Side-chain replacements in a minibinder against UPF0102 protein GXZ49_02365

The target is UPF0102 protein GXZ49_02365 from unclassified Bacteroidota.

Target sequence: MSDFHILGKKGEELAAEFLKKEGYTILEKNWTAGKLEIDVIARKEDEIIFVEVKTRSDNYLATPESAVNTKKQRSIISAANRYLKKNRIDMESRFDIITLVKEKDNFIIDHIKNAFYHTPYL

Starting binder sequence: MTLLELLNELFNKYYDELLEAAKEGNYSKPSKKELKEVIKIIKKAVSDAKEVLFAFNYDKGDLKYIKIIIRYKDGREETFRFDFESQSISIIQ

The two are predicted to dock like this:
């Protein structure tokens, strides 16, 4: 069975497969806690990465804010804090955006590392 | 001509445009139309290519590299990386 079957998979599944090829370990897909949601949670070396996945009809990419608005960014940060506390994780965290454009047999992926930041309290 | 040499030639044509966009820090990349043309050239040159994936890697607004993943009809994959500072394509396997 091929681990890299891009076409026909949901956006989050494709993003997770891409991240695995990039050397990430996938911790969660579609993690929820109440209203809080995170599309993909991954780890690489000493970082934990919270990833928002967006499927788009074109490959236009202006800014992280145009892909994920400020309200959504705050929601993801809140969800990440809940996950970190629940699992007692004391690692550096990072927030990424992956956008996907699908064309029949072909894909265009944007992996935007450090797309927005969690400001530590205190 | 090897696939690596072809890809190197194709992306060197766009080097100045991509470099200028990257200097501006605005998440720039080739258009969907331009990428479709590159895919056509790849598939003409390598008839057993089945799927082509372009991955654009950004860090804090800077386009750092492009990965090209070609999956062949027999299930093999090849991964190529184009780095802007080096103006070259490397094989990652």
């Amino acid at each position: 069975m091929s681990d890299f079957h891009i076409l026909g998979k949901k956006g989050e599944e494709l993003a997770a497969e891409f991240l695995k090829k990039e050397g990430y370990t996938i911790l969660e897909k579609n993690w929820t806690a109440g209203k809080l949601e995170i599309d993909v949670i991954a780890r690489k070396e000493d970082e934990i990465i919270f990833v928002e996945v967006k499927t788009r009809s074109d490959n236009y990419l202006a800014t992280p804010e145009s892909a994920v608005n400020t309200k959504k960014q705050r929601s993801i940060i809140s969800a990440a804090n809940r996950y970190l506390k629940k699992n007692r994780i004391d690692m550096e965290s990072r927030f990424d955006i992956i956008t996907l454009v699908k064309e029949k047999d072909n894909f265009i992926i944007d992996h935007i590392k450090n797309a927005f930041y969690h400001t530590p309290y205190l | 001509m090897t696939l690596l040499e072809l890809l190197n030639e194709l992306f060197n044509k766009y080097y100045d445009e991509l470099l200028e966009a990257a200097k501006e820090g605005n998440y720039s990349k080739p258009s969907k139309k331009e990428l479709k043309e590159v895919i056509k050239i790849i598939k003409k040159a390598v008839s057993d290519a089945k799927e082509v994936l372009f991955a654009f890697n950004y860090d804090k607004g800077d386009l750092k590299y492009i990965k090209i993943i070609i999956r062949y009809k027999d299930g093999r994959e090849e991964t190529f990386r184009f780095d802007f500072e080096s103006q070259s394509i490397s094989i990652i396997q």

All structures and outcomes here are computed predictions, untested by experiment.

1. The first mutant makes K29->T and K43->N in the starting binder, the initial reference. Binder loop residue K29 forms a salt bridge with target D110 and hydrogen-bonds to the target N59 backbone, while K43, in helix 2, grazes target N106. The binder is predicted to bind about as before, and the reference stays. T29 has no stable contact, and N43 still grazes N106. A new hydrogen bond from the binder's S28 backbone to D110 may offset the lost lysine.

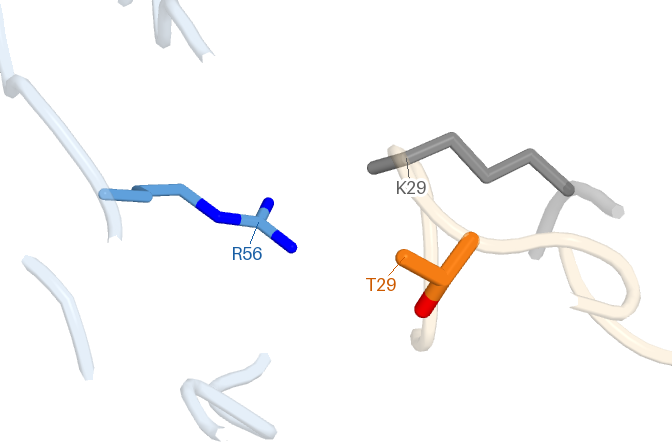
K29->T near target R56, with the old binder laid onto the new pose, the old side chain gray, the new orange and the target blue. In every panel, a dashed line is a polar contact in that particular model; some don't hold up in repeat predictions, and the text doesn't count them.

2. The replacements are F54->W in strand 1 and E77->V in strand 3. The backbone of binder F54 pairs with target F107 and I109, and E77 forms a salt bridge with target K21. This binder is modelled to grip the target far worse. No reliable pose emerges. Tryptophan may crowd the paired strands, or the lost charge pair may matter.

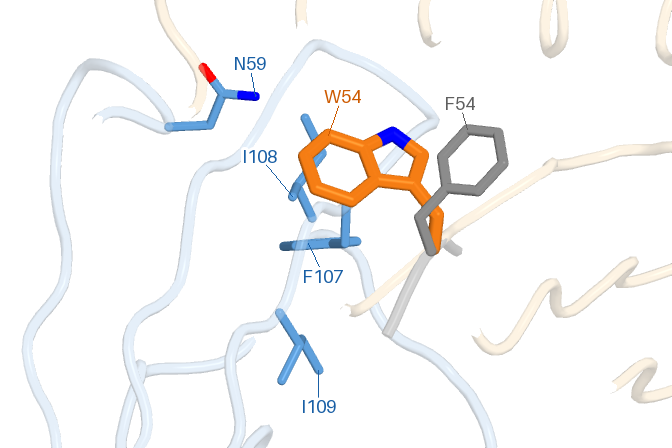
F54->W laid onto the reference pose, with target N59, F107, I108 and I109.

3. This mutant combines A55->V in strand 1 with K60->Y in the following loop. Binder A55 rests against target F18, while K60 pairs its backbone with target K113 and touches N114. Predicted binding rises, and the mutant becomes the reference. V55 reaches target I109 as well as F18, and Y60 keeps the lysine's contacts. Valine suits a strand and plausibly fills this hydrophobic patch better, although either replacement could supply the gain.

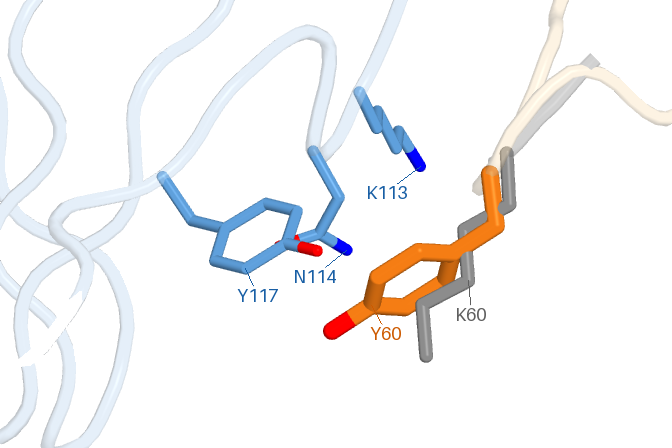
K60->Y beside target K113, N114 and Y117.

4. I39->L in helix 2 accompanies F56->A in strand 1. Binder I39 touches target N106, while F56 lies against target I108 and pairs its backbone with I109 and H111. The binder is now predicted to bind far less readily. Its placement is uncertain. Removing the ring probably leaves a gap over I108, though the reshaped helix side chain may also contribute.

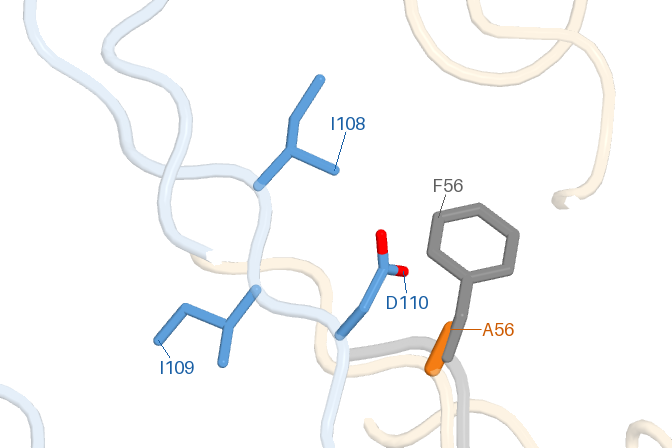
F56->A beside target I108, I109 and D110.

5. The replacements are K29->E and F54->L. Binder K29 engages target N59 and D110, and F54, in this reference, touches target I108 besides pairing with the target strand. The modelled grip is far worse. The binder shifts and E29 finds no lasting partner, while L54 keeps the backbone bonds without the I108 contact. Repulsion between E29 and target D110 is a plausible cause, but is not isolated here.

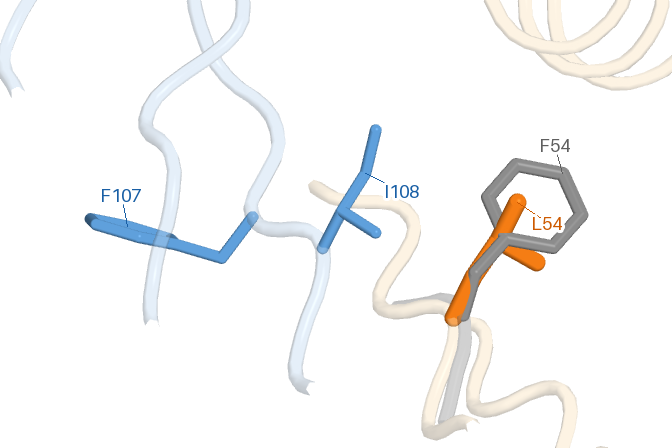
F54->L beside target F107 and I108.

6. This mutant carries K43->T and N57->F. In the reference, binder K43 hydrogen-bonds to target N106, and N57, in strand 1, brushes target H111 and K113. Computed binding drops sharply. No dependable pose shows why. Threonine may be too short to reach N106, or a bulky ring may fit poorly beside the polar H111 and K113.

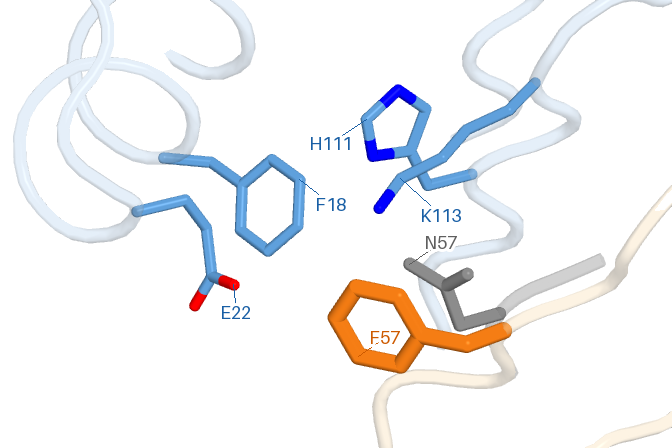
N57->F laid onto the reference pose, with target F18, E22, H111 and K113.

7. F56->L and E77->M replace the binder's ring on target I108 and its charge partner for target K21. The binder is expected to bind far less readily, and its position cannot be assigned with confidence. Leucine is hydrophobic but lacks the ring's broad face, and methionine cannot form a salt bridge, so either loss could be responsible.

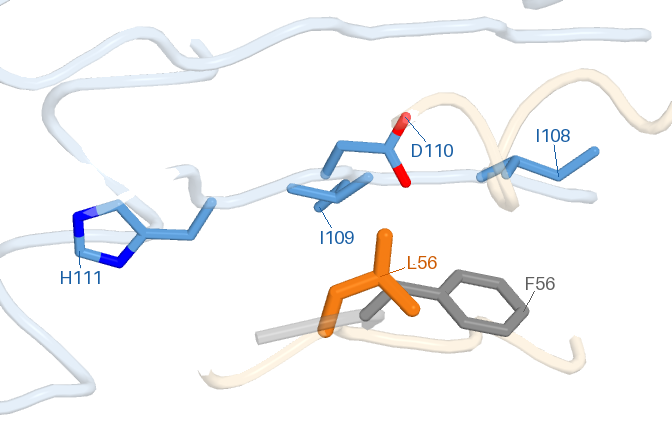
F56->L laid onto the reference pose, with target I108, I109, D110 and H111.

8. E51->Y and F56->Y both lie in strand 1, where binder E51 touches target D105 and F56 covers target I108. This binder is predicted to grip the target worse. Y51 makes only glancing contacts, while Y56 keeps I108 and the backbone bonds and adds target D110. Enclosing a hydroxyl or loosening the D105 contact may carry a cost, but the contacts do not clearly explain the decline.

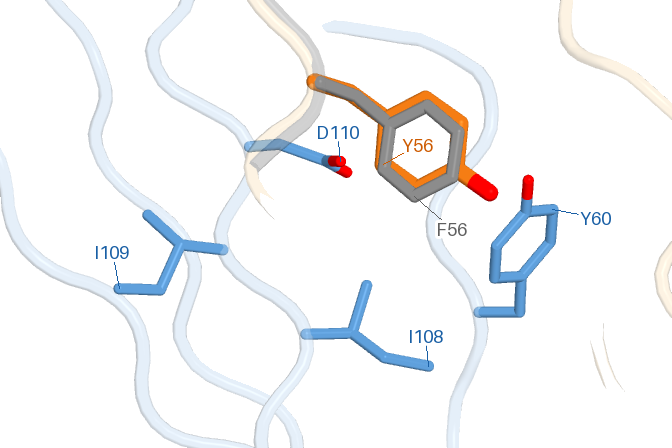
F56->Y beside target Y60, I108, I109 and D110.

9. K36->R in helix 2 is paired with F54->L. Binder K36 forms a salt bridge with target E103, and F54 touches target I108 within the strand pairing. Modelled binding rises, and this mutant becomes the reference. R36 keeps the salt bridge and also lies against E103, while L54 preserves the backbone bonds. Arginine's broad charged group may suit E103 better, though the credit cannot be divided. Leucine's acceptance here points to K29->E as the main liability in mutant 5.

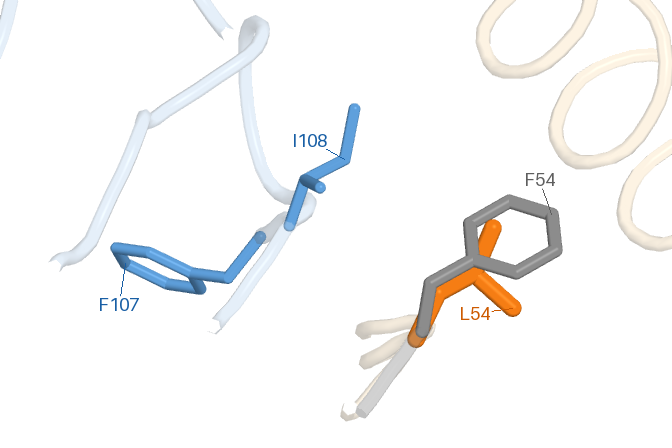
F54->L with target F107 and I108.

10. F56->A comes with K67->F in strand 2. Binder F56 covers target I108, and K67 forms a salt bridge with target E22. The binder is now predicted to bind far less readily. A56 retains only its backbone bonds, F67 touches target F18 and E22 without a charge pair, and binder K29 loses its bonds to target N59 and D110. The added aromatic contact apparently cannot repay these losses.

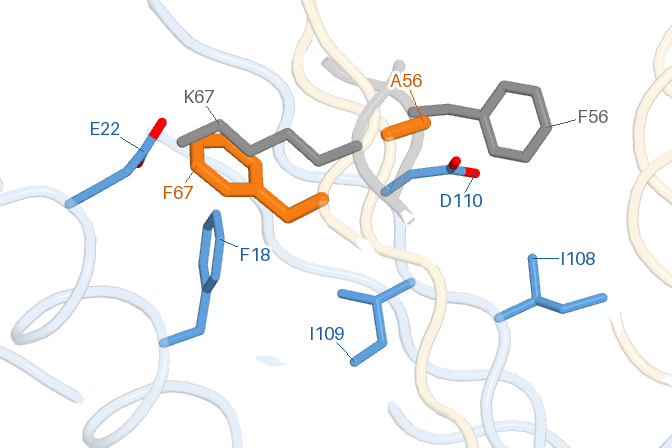
F56->A and K67->F with target F18, E22, I108, I109 and D110.

11. The replacements are K29->M and V55->N. Binder K29 bonds to target N59 and D110, and V55 sits against target F18 and I109. The computed grip is far worse, and no trustworthy pose results. Since mutant 1 tolerates an uncharged residue at position 29, suspicion falls on the polar asparagine facing a hydrophobic patch, although methionine is not cleared.

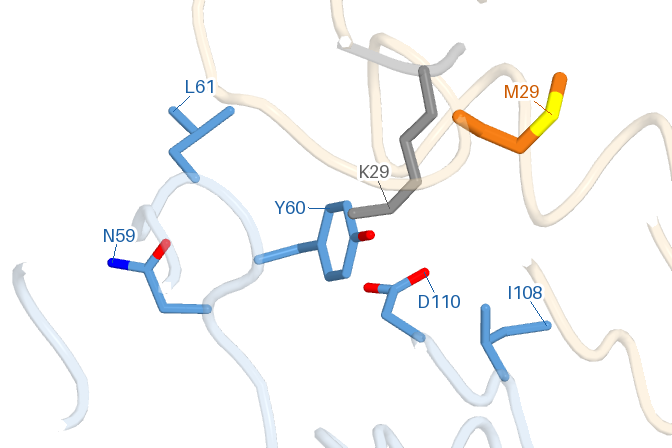
K29->M near target N59, Y60, L61, I108 and D110.

12. K29->E and K43->L replace two binder lysines, the first bonded to target N59 and D110 and the second to target N106. Predicted binding drops steeply, and the binder's placement is unresolved. As in mutant 5, a negative charge near D110 is probably unfavorable, and leucine cannot supply the side-chain hydrogen bond to N106.

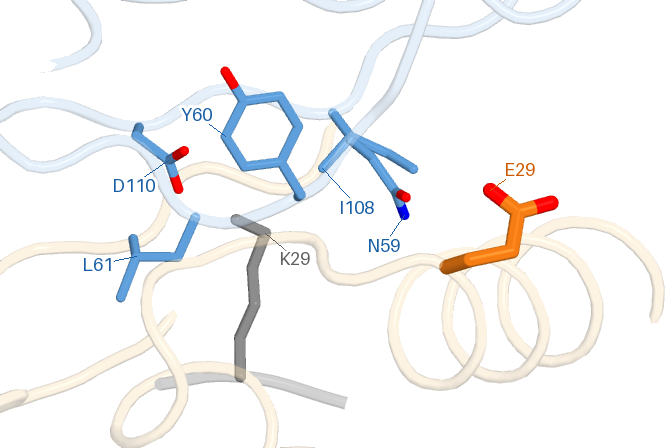
K29->E laid onto the reference pose, with target N59, Y60, L61, I108 and D110.

13. This mutant joins K29->E with K67->F, at binder positions that form salt bridges with target D110 and E22, respectively. It is expected to bind far less readily. E29 has no persistent contact, F67 merely rests against E22, and binder K32 loses its hydrogen bonds to target S57 and N59. New packing elsewhere on target F18 seems insufficient to make up for the polar contacts.

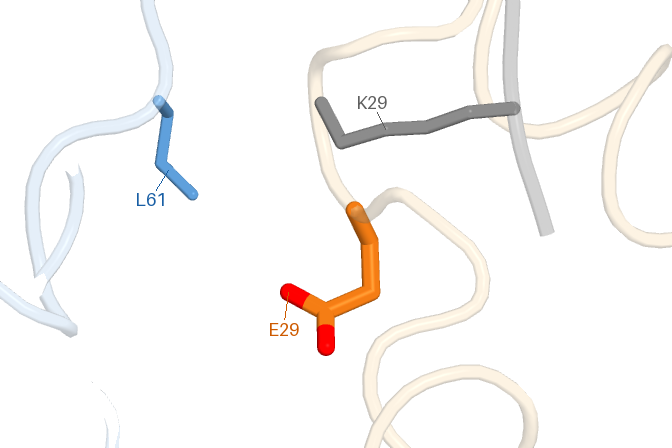
K29->E near target L61, with the old binder laid onto the new pose.

14. S31->D in a loop accompanies R71->A in strand 2. Binder S31 only skims target N59, and R71 lightly touches target L14 and E17. This binder is modelled to grip far worse. Neither new residue holds a contact, the binder moves, and its K29 and K32 lose hydrogen bonds to the target backbone. The faint original contacts explain little, although D31 may be repelled by the acidic target D58, next to N59.

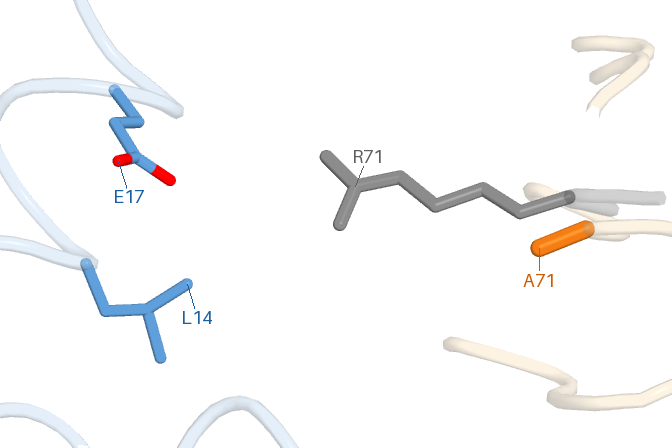
R71->A near target L14 and E17.

15. The replacements are N57->D and R71->N. In this reference, binder N57 grazes target F18 and H111, and R71 grazes target L14 and E17. Computed binding holds about steady, and the reference is retained. D57 gains a salt bridge with target K113, N71 brushes target K21, and binder K67 loses its packing against target E22. These changes may cancel, or the new charge pair may be worth little. R71 appears dispensable here, which casts some suspicion on S31->D in mutant 14.

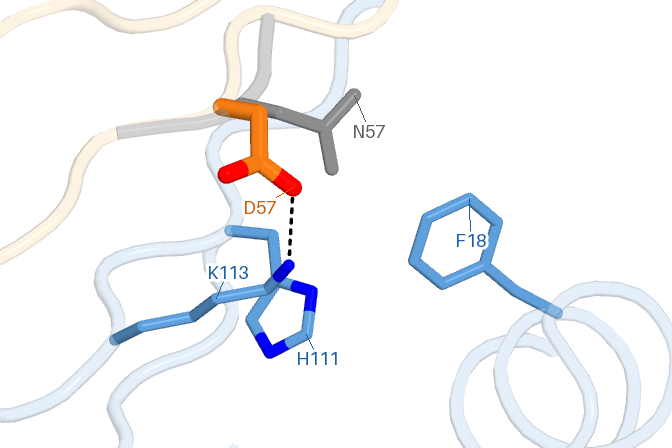
N57->D beside target F18, H111 and K113.

16. K32->E in helix 2 is combined with Y58->E in strand 1. Binder K32 hydrogen-bonds to target S57 and N59, while Y58 lies against target L61, D110 and I112 and pairs its backbone with H111 and K113. The binder is predicted to bind far less readily, with no credible pose. Glutamate at 58 would trade aromatic packing for a like charge beside D110, and at 32 its side chain cannot donate a hydrogen bond to S57. Either could account for the loss.

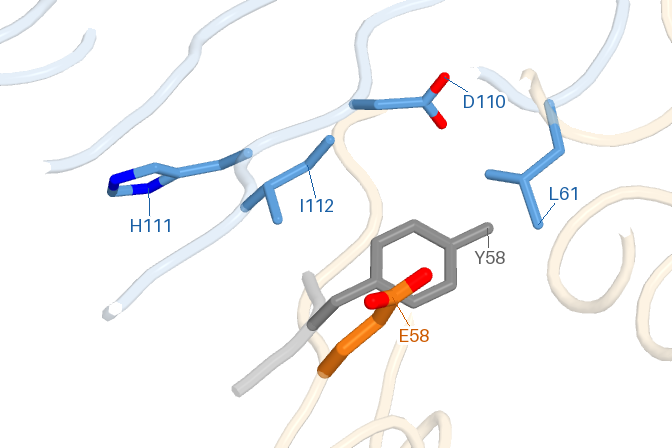
Y58->E laid onto the reference pose, with target L61, D110, H111 and I112.

17. K32->R and F56->A alter the binder's link to target S57 and N59 and its cover over target I108. The predicted grip is far worse. The binder repositions, R32 finds no steady partner, A56 keeps only backbone bonds, and binder Y27 leaves target T63, P64 and I112. Alanine at 56 again accompanies a large loss, suggesting that the ring matters, though arginine may also fit poorly.

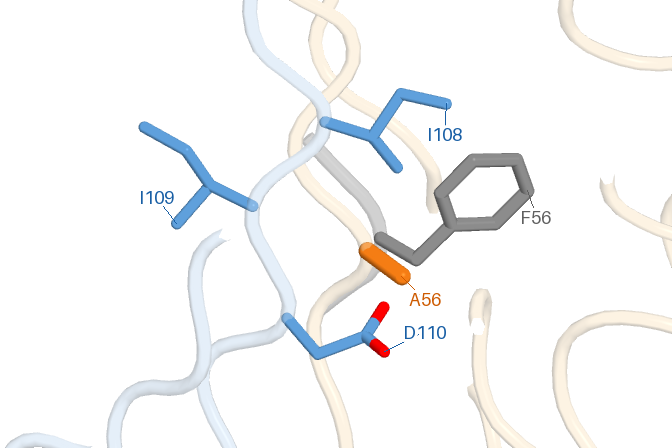
F56->A with target I108, I109 and D110.

18. This mutant carries S28->Y and K32->S. Binder loop residue S28 just reaches target L61, and K32 bonds to target S57 and N59. Modelled binding drops sharply. Y28 touches target Y60, T63, P64, V101 and D110, but the pose changes, S32 is disengaged, and binder K29 loses its bonds to N59 and D110. The large ring may displace the loop, and serine is probably too short to stand in for lysine.

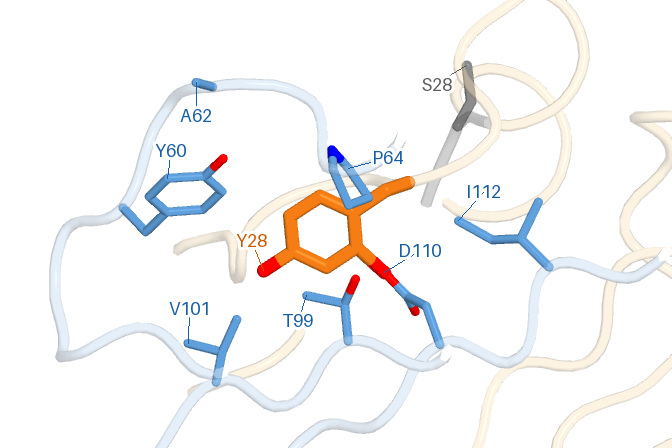
S28->Y near target Y60, P64, V101 and D110, with the old binder laid onto the new pose.

The best design overall is mutant 9, which carries K36->R, F54->L, A55->V and K60->Y and is predicted to bind far better than the starting binder.

Final binder sequence: MTLLELLNELFNKYYDELLEAAKEGNYSKPSKKELREVIKIIKKAVSDAKEVLLVFNYDYGDLKYIKIIIRYKDGREETFRFDFESQSISIIQ

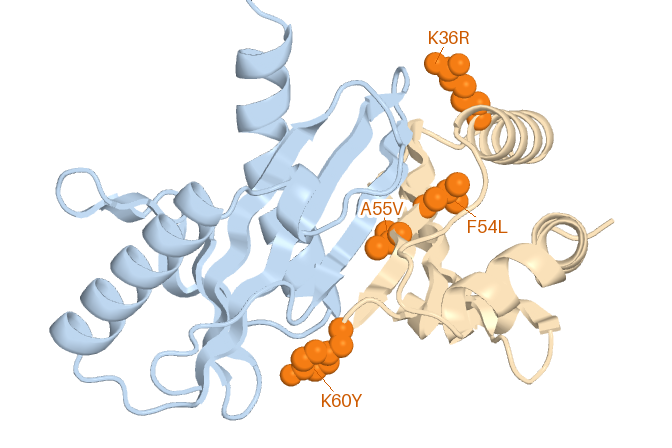
The final complex, with the target pale blue, the binder pale orange and side chains that differ from the start as orange spheres.

The predictions favor a binder whose residues 52 to 60 pair backbone to backbone with target F107, I109, H111 and K113. Along this stretch they favor a compact hydrophobic residue at 55 against target F18 and I109, phenylalanine at 56 over I108, and tyrosine at 58 against L61 and I112. Leucine at 54 and tyrosine at 60 are accommodated. Around the strand, the preferred design sets binder Y27 against target L61, T63 and P64, and binder K32 against target S57 and N59. It also matches charges, with binder K29, R36, K67 and E77 facing target D110, E103, E22 and K21, respectively, although threonine at 29 is tolerated in the starting binder.

Because every mutant carries two replacements, individual preferences remain inferences. The predictions most consistently disfavor glutamate at binder position 29 and replacement of F56 or K32, followed by hydrophobic residues in place of K67 or E77. Single mutants also caution against a polar residue at 55, an acid at 31 or 58, and added bulk at 28, 54 or 57.